# Nanobody mutations against a Rhodobiaceae winged helix-turn-helix regulator

Target, a winged helix-turn-helix transcriptional regulator from a Rhodobiaceae bacterium: MHLKDIYARPGHLLRRAQQIANAIFMEECAGLDMTPLQYDALAAIGMQPGIDATRLGELIACDRSTLGTLLARLEASDQVVRHGSAQDRRVKALYLTPQGNALLREAREAVDRAQARILAPLTPGEQWQFMRLLEQAVTLNNEHSRAPLKAPPVMQD

Starting nanobody: QVQLQESGGGLVQAGGSLRLSCAASGNNFIVISMGWYRQAPGKEREFVAGIFGSSFKAYADSVKGRFTISRDNAKNTVYLQMNSLKPEDTAVYYCAVFVLIRGPTREFRLYWGQGTQVTVSS

Modelled complex:
Amino acid sequence: MHLKDIYARPGHLLRRAQQIANAIFMEECAGLDMTPLQYDALAAIGMQPGIDATRLGELIACDRSTLGTLLARLEASDQVVRHGSAQDRRVKALYLTPQGNALLREAREAVDRAQARILAPLTPGEQWQFMRLLEQAVTLNNEHSRAPLKAPPVMQD
Amino acid sequence: QVQLQESGGGLVQAGGSLRLSCAASGNNFIVISMGWYRQAPGKEREFVAGIFGSSFKAYADSVKGRFTISRDNAKNTVYLQMNSLKPEDTAVYYCAVFVLIRGPTREFRLYWGQGTQVTVSS
Repeated sequence: MHLKDIYARPGHLLRRAQQIANAIFMEECAGLDMTPLQYDALAAIGMQPGIDATRLGELIACDRSTLGTLLARLEASDQVVRHGSAQDRRVKALYLTPQGNALLREAREAVDRAQARILAPLTPGEQWQFMRLLEQAVTLNNEHSRAPLKAPPVMQD
Repeated sequence: QVQLQESGGGLVQAGGSLRLSCAASGNNFIVISMGWYRQAPGKEREFVAGIFGSSFKAYADSVKGRFTISRDNAKNTVYLQMNSLKPEDTAVYYCAVFVLIRGPTREFRLYWGQGTQVTVSS
């Protein structure tokens, strides 16, 4: 067995790809002090005001422990607030604050640049083929995840 | 299962504009991504533009700044707005639609349109 056998494994390449994607995101969003998961959480809450934490975790494929830490940070920085639900006071509904909304708007262009940079070394045609294959791989293996994606029903039929 | 209806091609003078559209219809599928390829006489089919989801877009270098891809998810329709057209843009344009087929076994499929002629005269 040689070190080169490690480098060709899909798991190794995916781990490096995630590290690189995160680094590019952090570089583009420097000055905003924002991580990819923080952006996803803010965006999802903005699209579904009043969402509870369990449903949020399902929408952004984030496990409960990581999500709890993330939400505590967003609350401490006044970007998200929780309110008791009118139907069940034990269920806490999540909302963006005005500062959370402003941060989400401010970050949009930087986040878009980050996405473009992640695949920039590939030709545009290769980027679309790569995205199709990556989507297949994660969608067909979704149930193996510790935090499976449970997106809203698609309104496309 | 999935039917594609393309429209918007035709003859236009250099510097003009055309808007292509491609609508996917049928039952039991989810549209994942949509895009456009083109093939000029004597050349290989080449990627023009694509949209994955509603926001991730890619454009061939030859069309950047002139072409804009967009998608209406409610109608499963992709559009290609082609501005500042050049004779080099003359080709048959093909819609490509990548879907997830709903069912007991999940399956991805890539569908191709029949093609629409775009001709740019000098």

The site is mostly helical, running from target Leu119 to Leu140, with further contacts on the C-terminal tail. It mixes hydrophobic side chains such as Trp128 and Met131 with charged ones such as Arg132 and Glu135. Residues are numbered sequentially along each chain, not by an antibody scheme.

All structures and binding effects here are computed, not measured. Each variant is built on and compared with the baseline, the best design up to that point.

## Arg102 to Phe

Binder Arg102, in CDR3, forms a salt bridge with target Asp157. For this variant, binding probably stays about the same. Phe102 finds no steady contact, while binder Ile30 picks up target Pro153. The salt bridge at the chain's end seems dispensable.

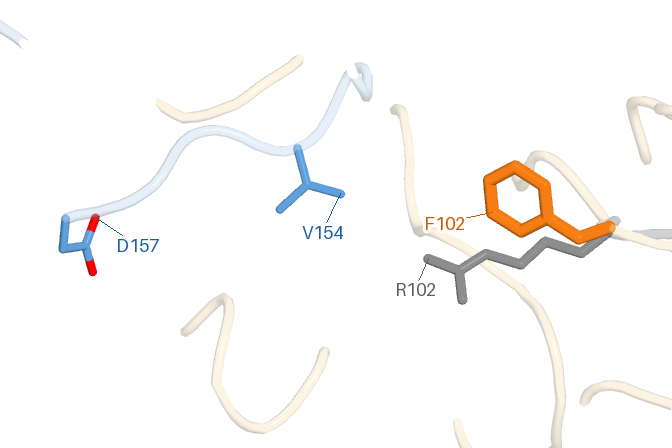
Arg102 to Phe, with the old side chain in gray, the new one in orange, and target Val154 and Asp157 in blue. Each close-up shows one of several predicted models, with close polar atoms joined by dashes; some don't hold up in repeat predictions, and the text doesn't count them.

## Phe52 to Leu and Phe98 to Leu

In CDR2, Phe52 lies against target Trp128, Met131, Arg132 and Glu135, and in CDR3, Phe98 meets Arg132 and Gln136. The double mutant is predicted to fall far below the baseline. No reliable binding pose emerges. Shrinking two central rings may remove too much packing, though neither mutation can be blamed individually.

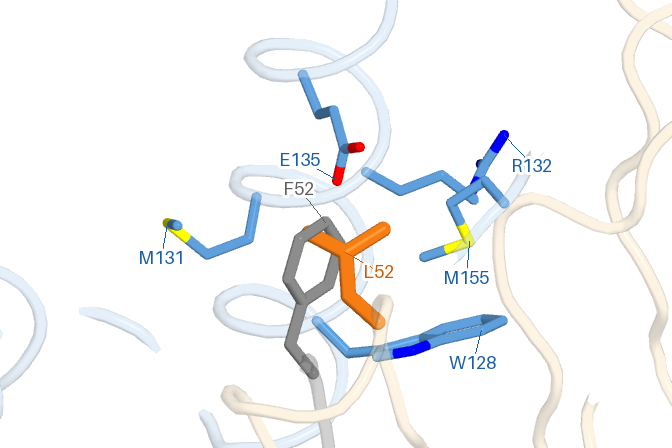
Phe52 to Leu, with target Trp128, Met131, Arg132 and Glu135.

## Ser33 to Ala

Ser33, in CDR1, only grazes target Arg132. Applied to this binder, the mutation is predicted to benefit binding. Ala33 packs against target Trp128, where a methyl group plausibly fits better than a polar hydroxyl. This variant becomes the baseline.

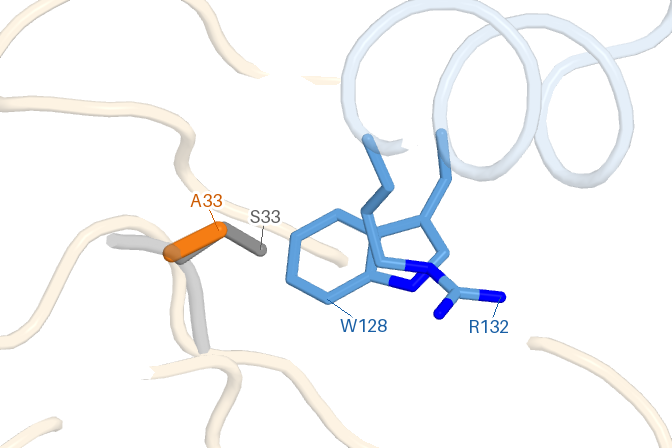
Ser33 to Ala, beside target Trp128 and Arg132.

## Phe108 to Tyr

Phe108, in CDR3, rests on target Glu135, Gln136, Thr139 and Leu140. With tyrosine here, binding probably persists unchanged. The ring keeps those contacts and adds hydrogen bonds to Glu135 and Thr139, which may merely replace bonds to water. The baseline keeps Phe108.

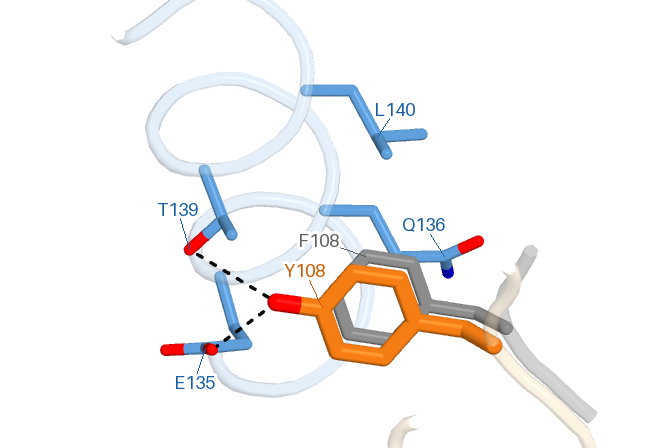
Phe108 to Tyr, with target Glu135, Gln136, Thr139 and Leu140.

## Ser54 to Asn

Ser54, in CDR2, has no stable contact with the target. The variant is expected to match the baseline. Asn54 likewise finds no partner, which probably explains the tie, and it is not kept.

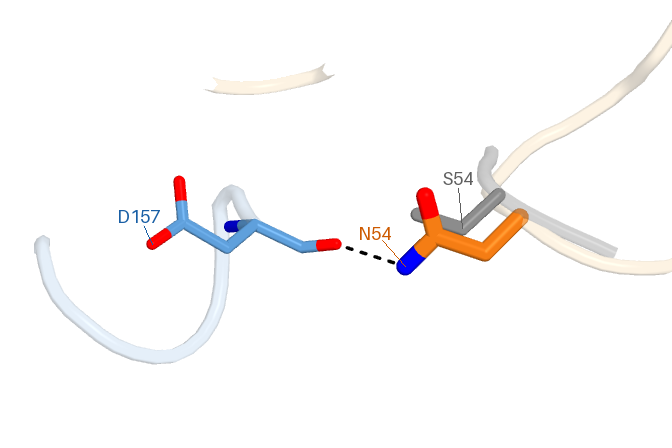
Ser54 to Asn, shown with target Asp157.

## Ile51 to Tyr and Phe108 to Leu

Ile51, in CDR2, brushes target Trp128, while Phe108 covers the patch from Glu135 to Leu140. Together, the mutations are predicted to be neutral for binding. Tyr51 hydrogen-bonds to Trp128 through its backbone, and Leu108 keeps its predecessor's contacts except Glu135. Elsewhere, binder Tyr37 bonds to target Gln129, Phe56 gains Gln127 and Trp128, and Phe98 loses Gln136. Gains and losses may cancel, and neither mutation is kept.

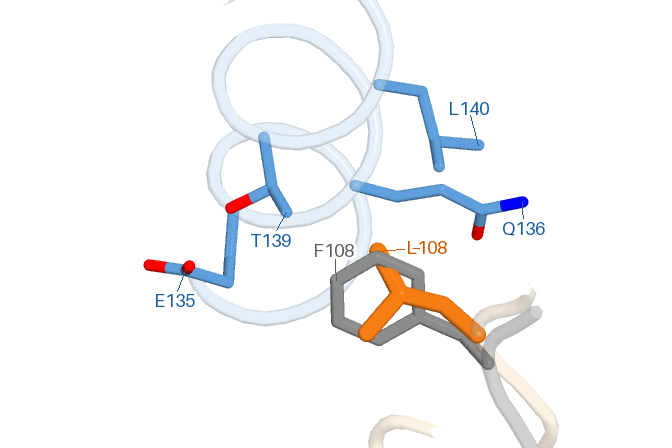
Phe108 to Leu, with target Glu135, Gln136, Thr139 and Leu140.

## Ser54 to Arg and Tyr59 to His

Both positions are in CDR2, where Ser54 is free and Tyr59 skims target Pro124. For this variant, binding probably holds level. Arg54 forms a salt bridge with target Asp157, His59 stays marginal, and binder Arg71 meets target Met155. Contacts with the tail again appear to count for little, and the baseline stands.

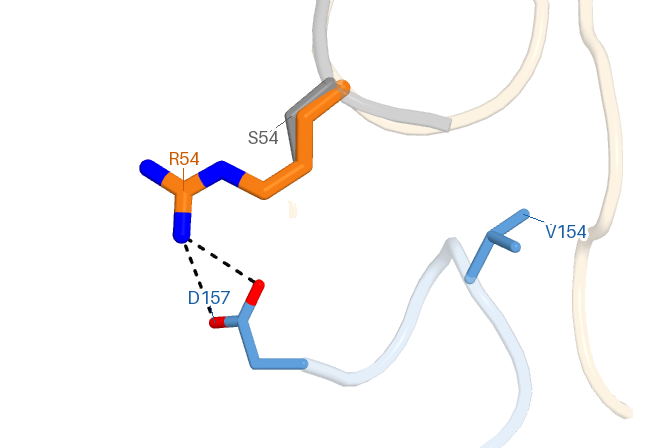
Ser54 to Arg, with target Val154 and Asp157.

## Ala33 to Tyr

Binder Ala33 sits against target Trp128. The tyrosine variant is predicted to underperform the baseline by a wide margin. The complex cannot be modelled with confidence, most likely because a large ring does not fit the space a methyl group fills.

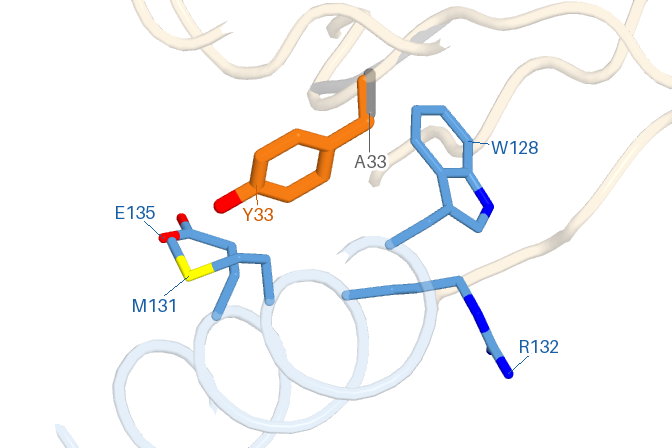
Ala33 to Tyr, with target Trp128, Met131, Arg132 and Glu135.

## Ile30 to Trp and Ile32 to Leu

In CDR1, Ile30 lightly touches target Gln156 and Ile32 packs against Glu135. Applied to this binder, the pair is predicted to be detrimental. Trp30 lies on target Pro153 and Val154, and Leu32 leaves Glu135 for Pro153. Trading helix contact for tail contact may be the cost, although the mutations are not tested separately. Both are dropped.

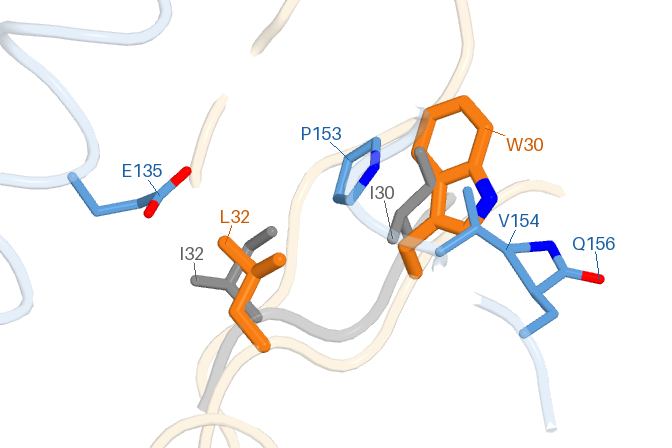
Ile30 to Trp and Ile32 to Leu, with target Glu135, Pro153, Val154 and Gln156.

## Tyr59 to Phe and Phe98 to Tyr

Tyr59 is at the fringe of target Pro124, and Phe98 packs against Arg132 and Gln136. For this variant, binding probably deteriorates. Phe59 remains peripheral, while Tyr98 keeps its packing on Arg132 and hydrogen-bonds to that residue's backbone and to Gln136. These contacts do not explain the decline. The baseline stays.

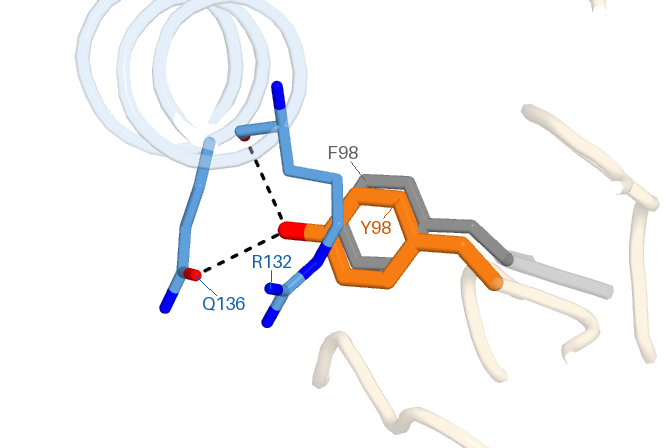
Phe98 to Tyr, with target Arg132 and Gln136.

## Phe98 to Gln and Phe108 to Tyr

These CDR3 rings both touch target Gln136, with Phe98 also on Arg132 and Phe108 on Glu135, Thr139 and Leu140. The variant is expected to outperform the baseline. Gln98 packs against Arg132, and Tyr108 keeps its patch while hydrogen-bonding to Glu135. Binder Ala33 gains target Arg132, Phe56 gains Gln127, and the Ile51 backbone bonds to Trp128, while Ile32 loses its packing on Glu135.

Since Tyr108 alone is neutral on the same baseline, the gain probably comes from Gln98 or the combination. A flexible amide may suit these polar neighbors better than a ring. Both mutations are carried forward.

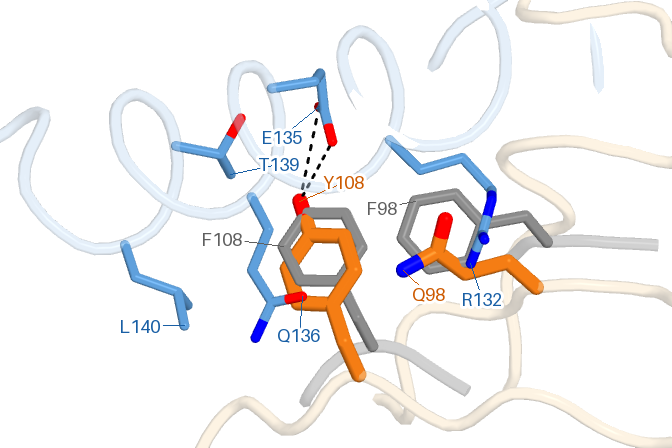
Phe98 to Gln and Phe108 to Tyr, with target Arg132, Glu135, Gln136, Thr139 and Leu140.

## Ser54 to Met and Tyr108 to Phe

Ser54 now grazes target Met155, and Tyr108 packs from Glu135 to Leu140 with a hydrogen bond to Glu135. The two mutations are predicted to leave binding much as it is. Met54 has no lasting contact, Phe108 keeps the packing without the bond, and binder Asn73 loses a bond to the target Met155 backbone. The hydroxyl at 108 again looks optional. The baseline retains Ser54 and Tyr108.

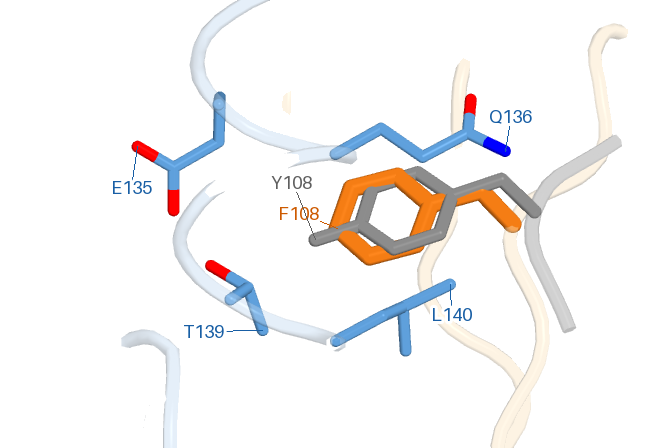
Tyr108 to Phe, with target Glu135, Gln136, Thr139 and Leu140.

## Ile32 to Arg and Ala58 to Ile

Ile32 now only just reaches target Glu135, and Ala58, in CDR2, packs against Pro124. For this variant, binding probably improves. Arg32 forms a salt bridge with Glu135, and Ile58 spans Pro124 and Gln127. Binder Tyr37 and Phe52 gain contacts with target Trp128, and Gln98 hydrogen-bonds to Arg132. Lost are the binder's Ile30 contact with Pro153, Ile51 bond to Trp128 and Phe52 contact with Glu135.

Charge pairing and fuller packing could each contribute, and their shares are unknown. Both mutations enter the baseline.

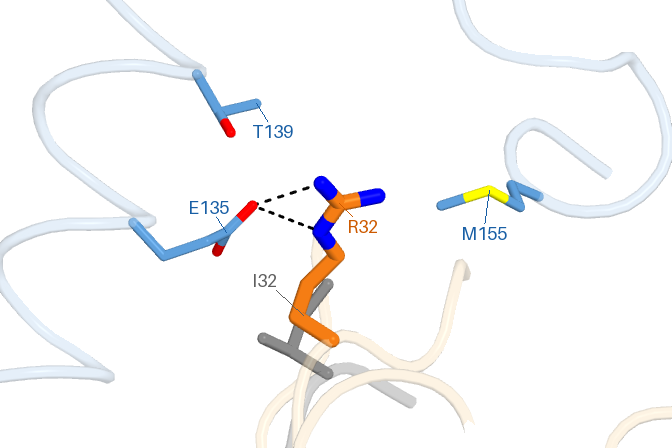
Ile32 to Arg, with target Glu135, Thr139 and Met155.

## Phe52 to Met and Ile58 to Gln

Phe52 packs against target Trp128, Met131 and Arg132, and Ile58 against Pro124 and Gln127. The variant is predicted to underperform the baseline. Met52 trades Trp128 for Glu135, while Gln58 keeps its packing and hydrogen-bonds to Gln127. Binder Phe56 picks up Trp128, but Tyr37 loses its bond there. Losing ring contact at 52 is a plausible cause, though Gln58 may share the blame. Neither is kept.

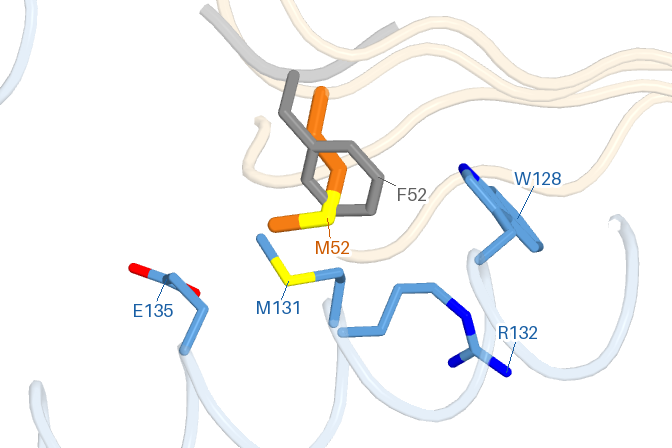
Phe52 to Met, with target Trp128, Met131, Arg132 and Glu135.

## Ala33 to Pro and Leu100 to Met

Ala33 packs against target Trp128 and Arg132, while Leu100, in CDR3, skims Thr139 and Leu140. Applied to this binder, the pair is predicted to be neutral. Both new residues keep the old contacts, suggesting that proline is compact enough for position 33. Binder Arg106 gains a salt bridge with target Glu143, while Tyr108 lets go of Glu135. The baseline is unchanged.

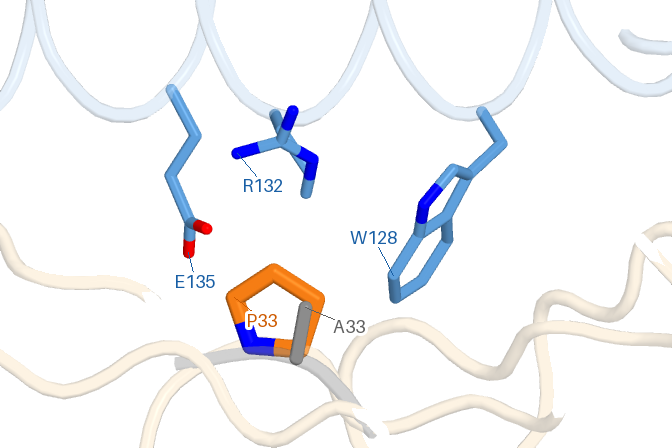
Ala33 to Pro, with target Trp128, Arg132 and Glu135.

## The resulting design

The best design carries Ile32 to Arg, Ser33 to Ala, Ala58 to Ile, Phe98 to Gln and Phe108 to Tyr. It is predicted to bind far better than the starting nanobody, with a confidently modelled interface.

Final sequence: QVQLQESGGGLVQAGGSLRLSCAASGNNFIVRAMGWYRQAPGKEREFVAGIFGSSFKIYADSVKGRFTISRDNAKNTVYLQMNSLKPEDTAVYYCAVQVLIRGPTREYRLYWGQGTQVTVSS

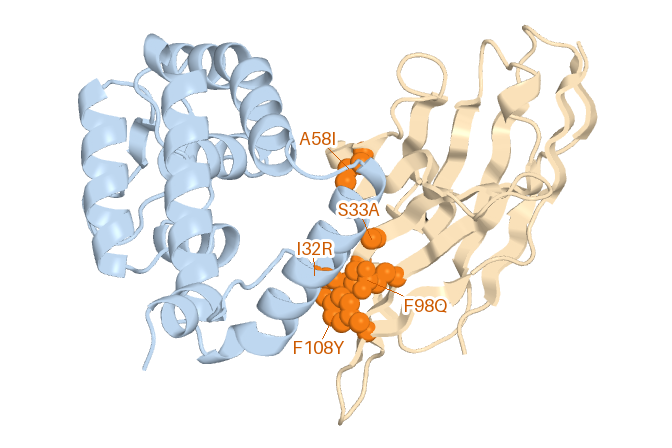
The final complex, with the target in pale blue, the binder in pale orange and the mutated side chains as orange spheres.

## What the target wants from a binder

The predictions favor a hydrophobic core around target Pro124, Trp128 and Met131, supplied by binder Tyr37, Phe47, Phe52, Phe56 and Ile58, with a small nonpolar residue at 33. Beside it, they favor polar partners: Gln98 for target Arg132 and Gln136, and Arg32 for Glu135. Position 108 needs packing against target Thr139 and Leu140, and Tyr and Phe serve about equally.

They argue against bulk at 33 and, less firmly because the mutations come in pairs, against replacing the ring at 52. Position 54 and salt bridges to the target's tail offer little, and extra hydrogen bonds do not by themselves improve predicted binding.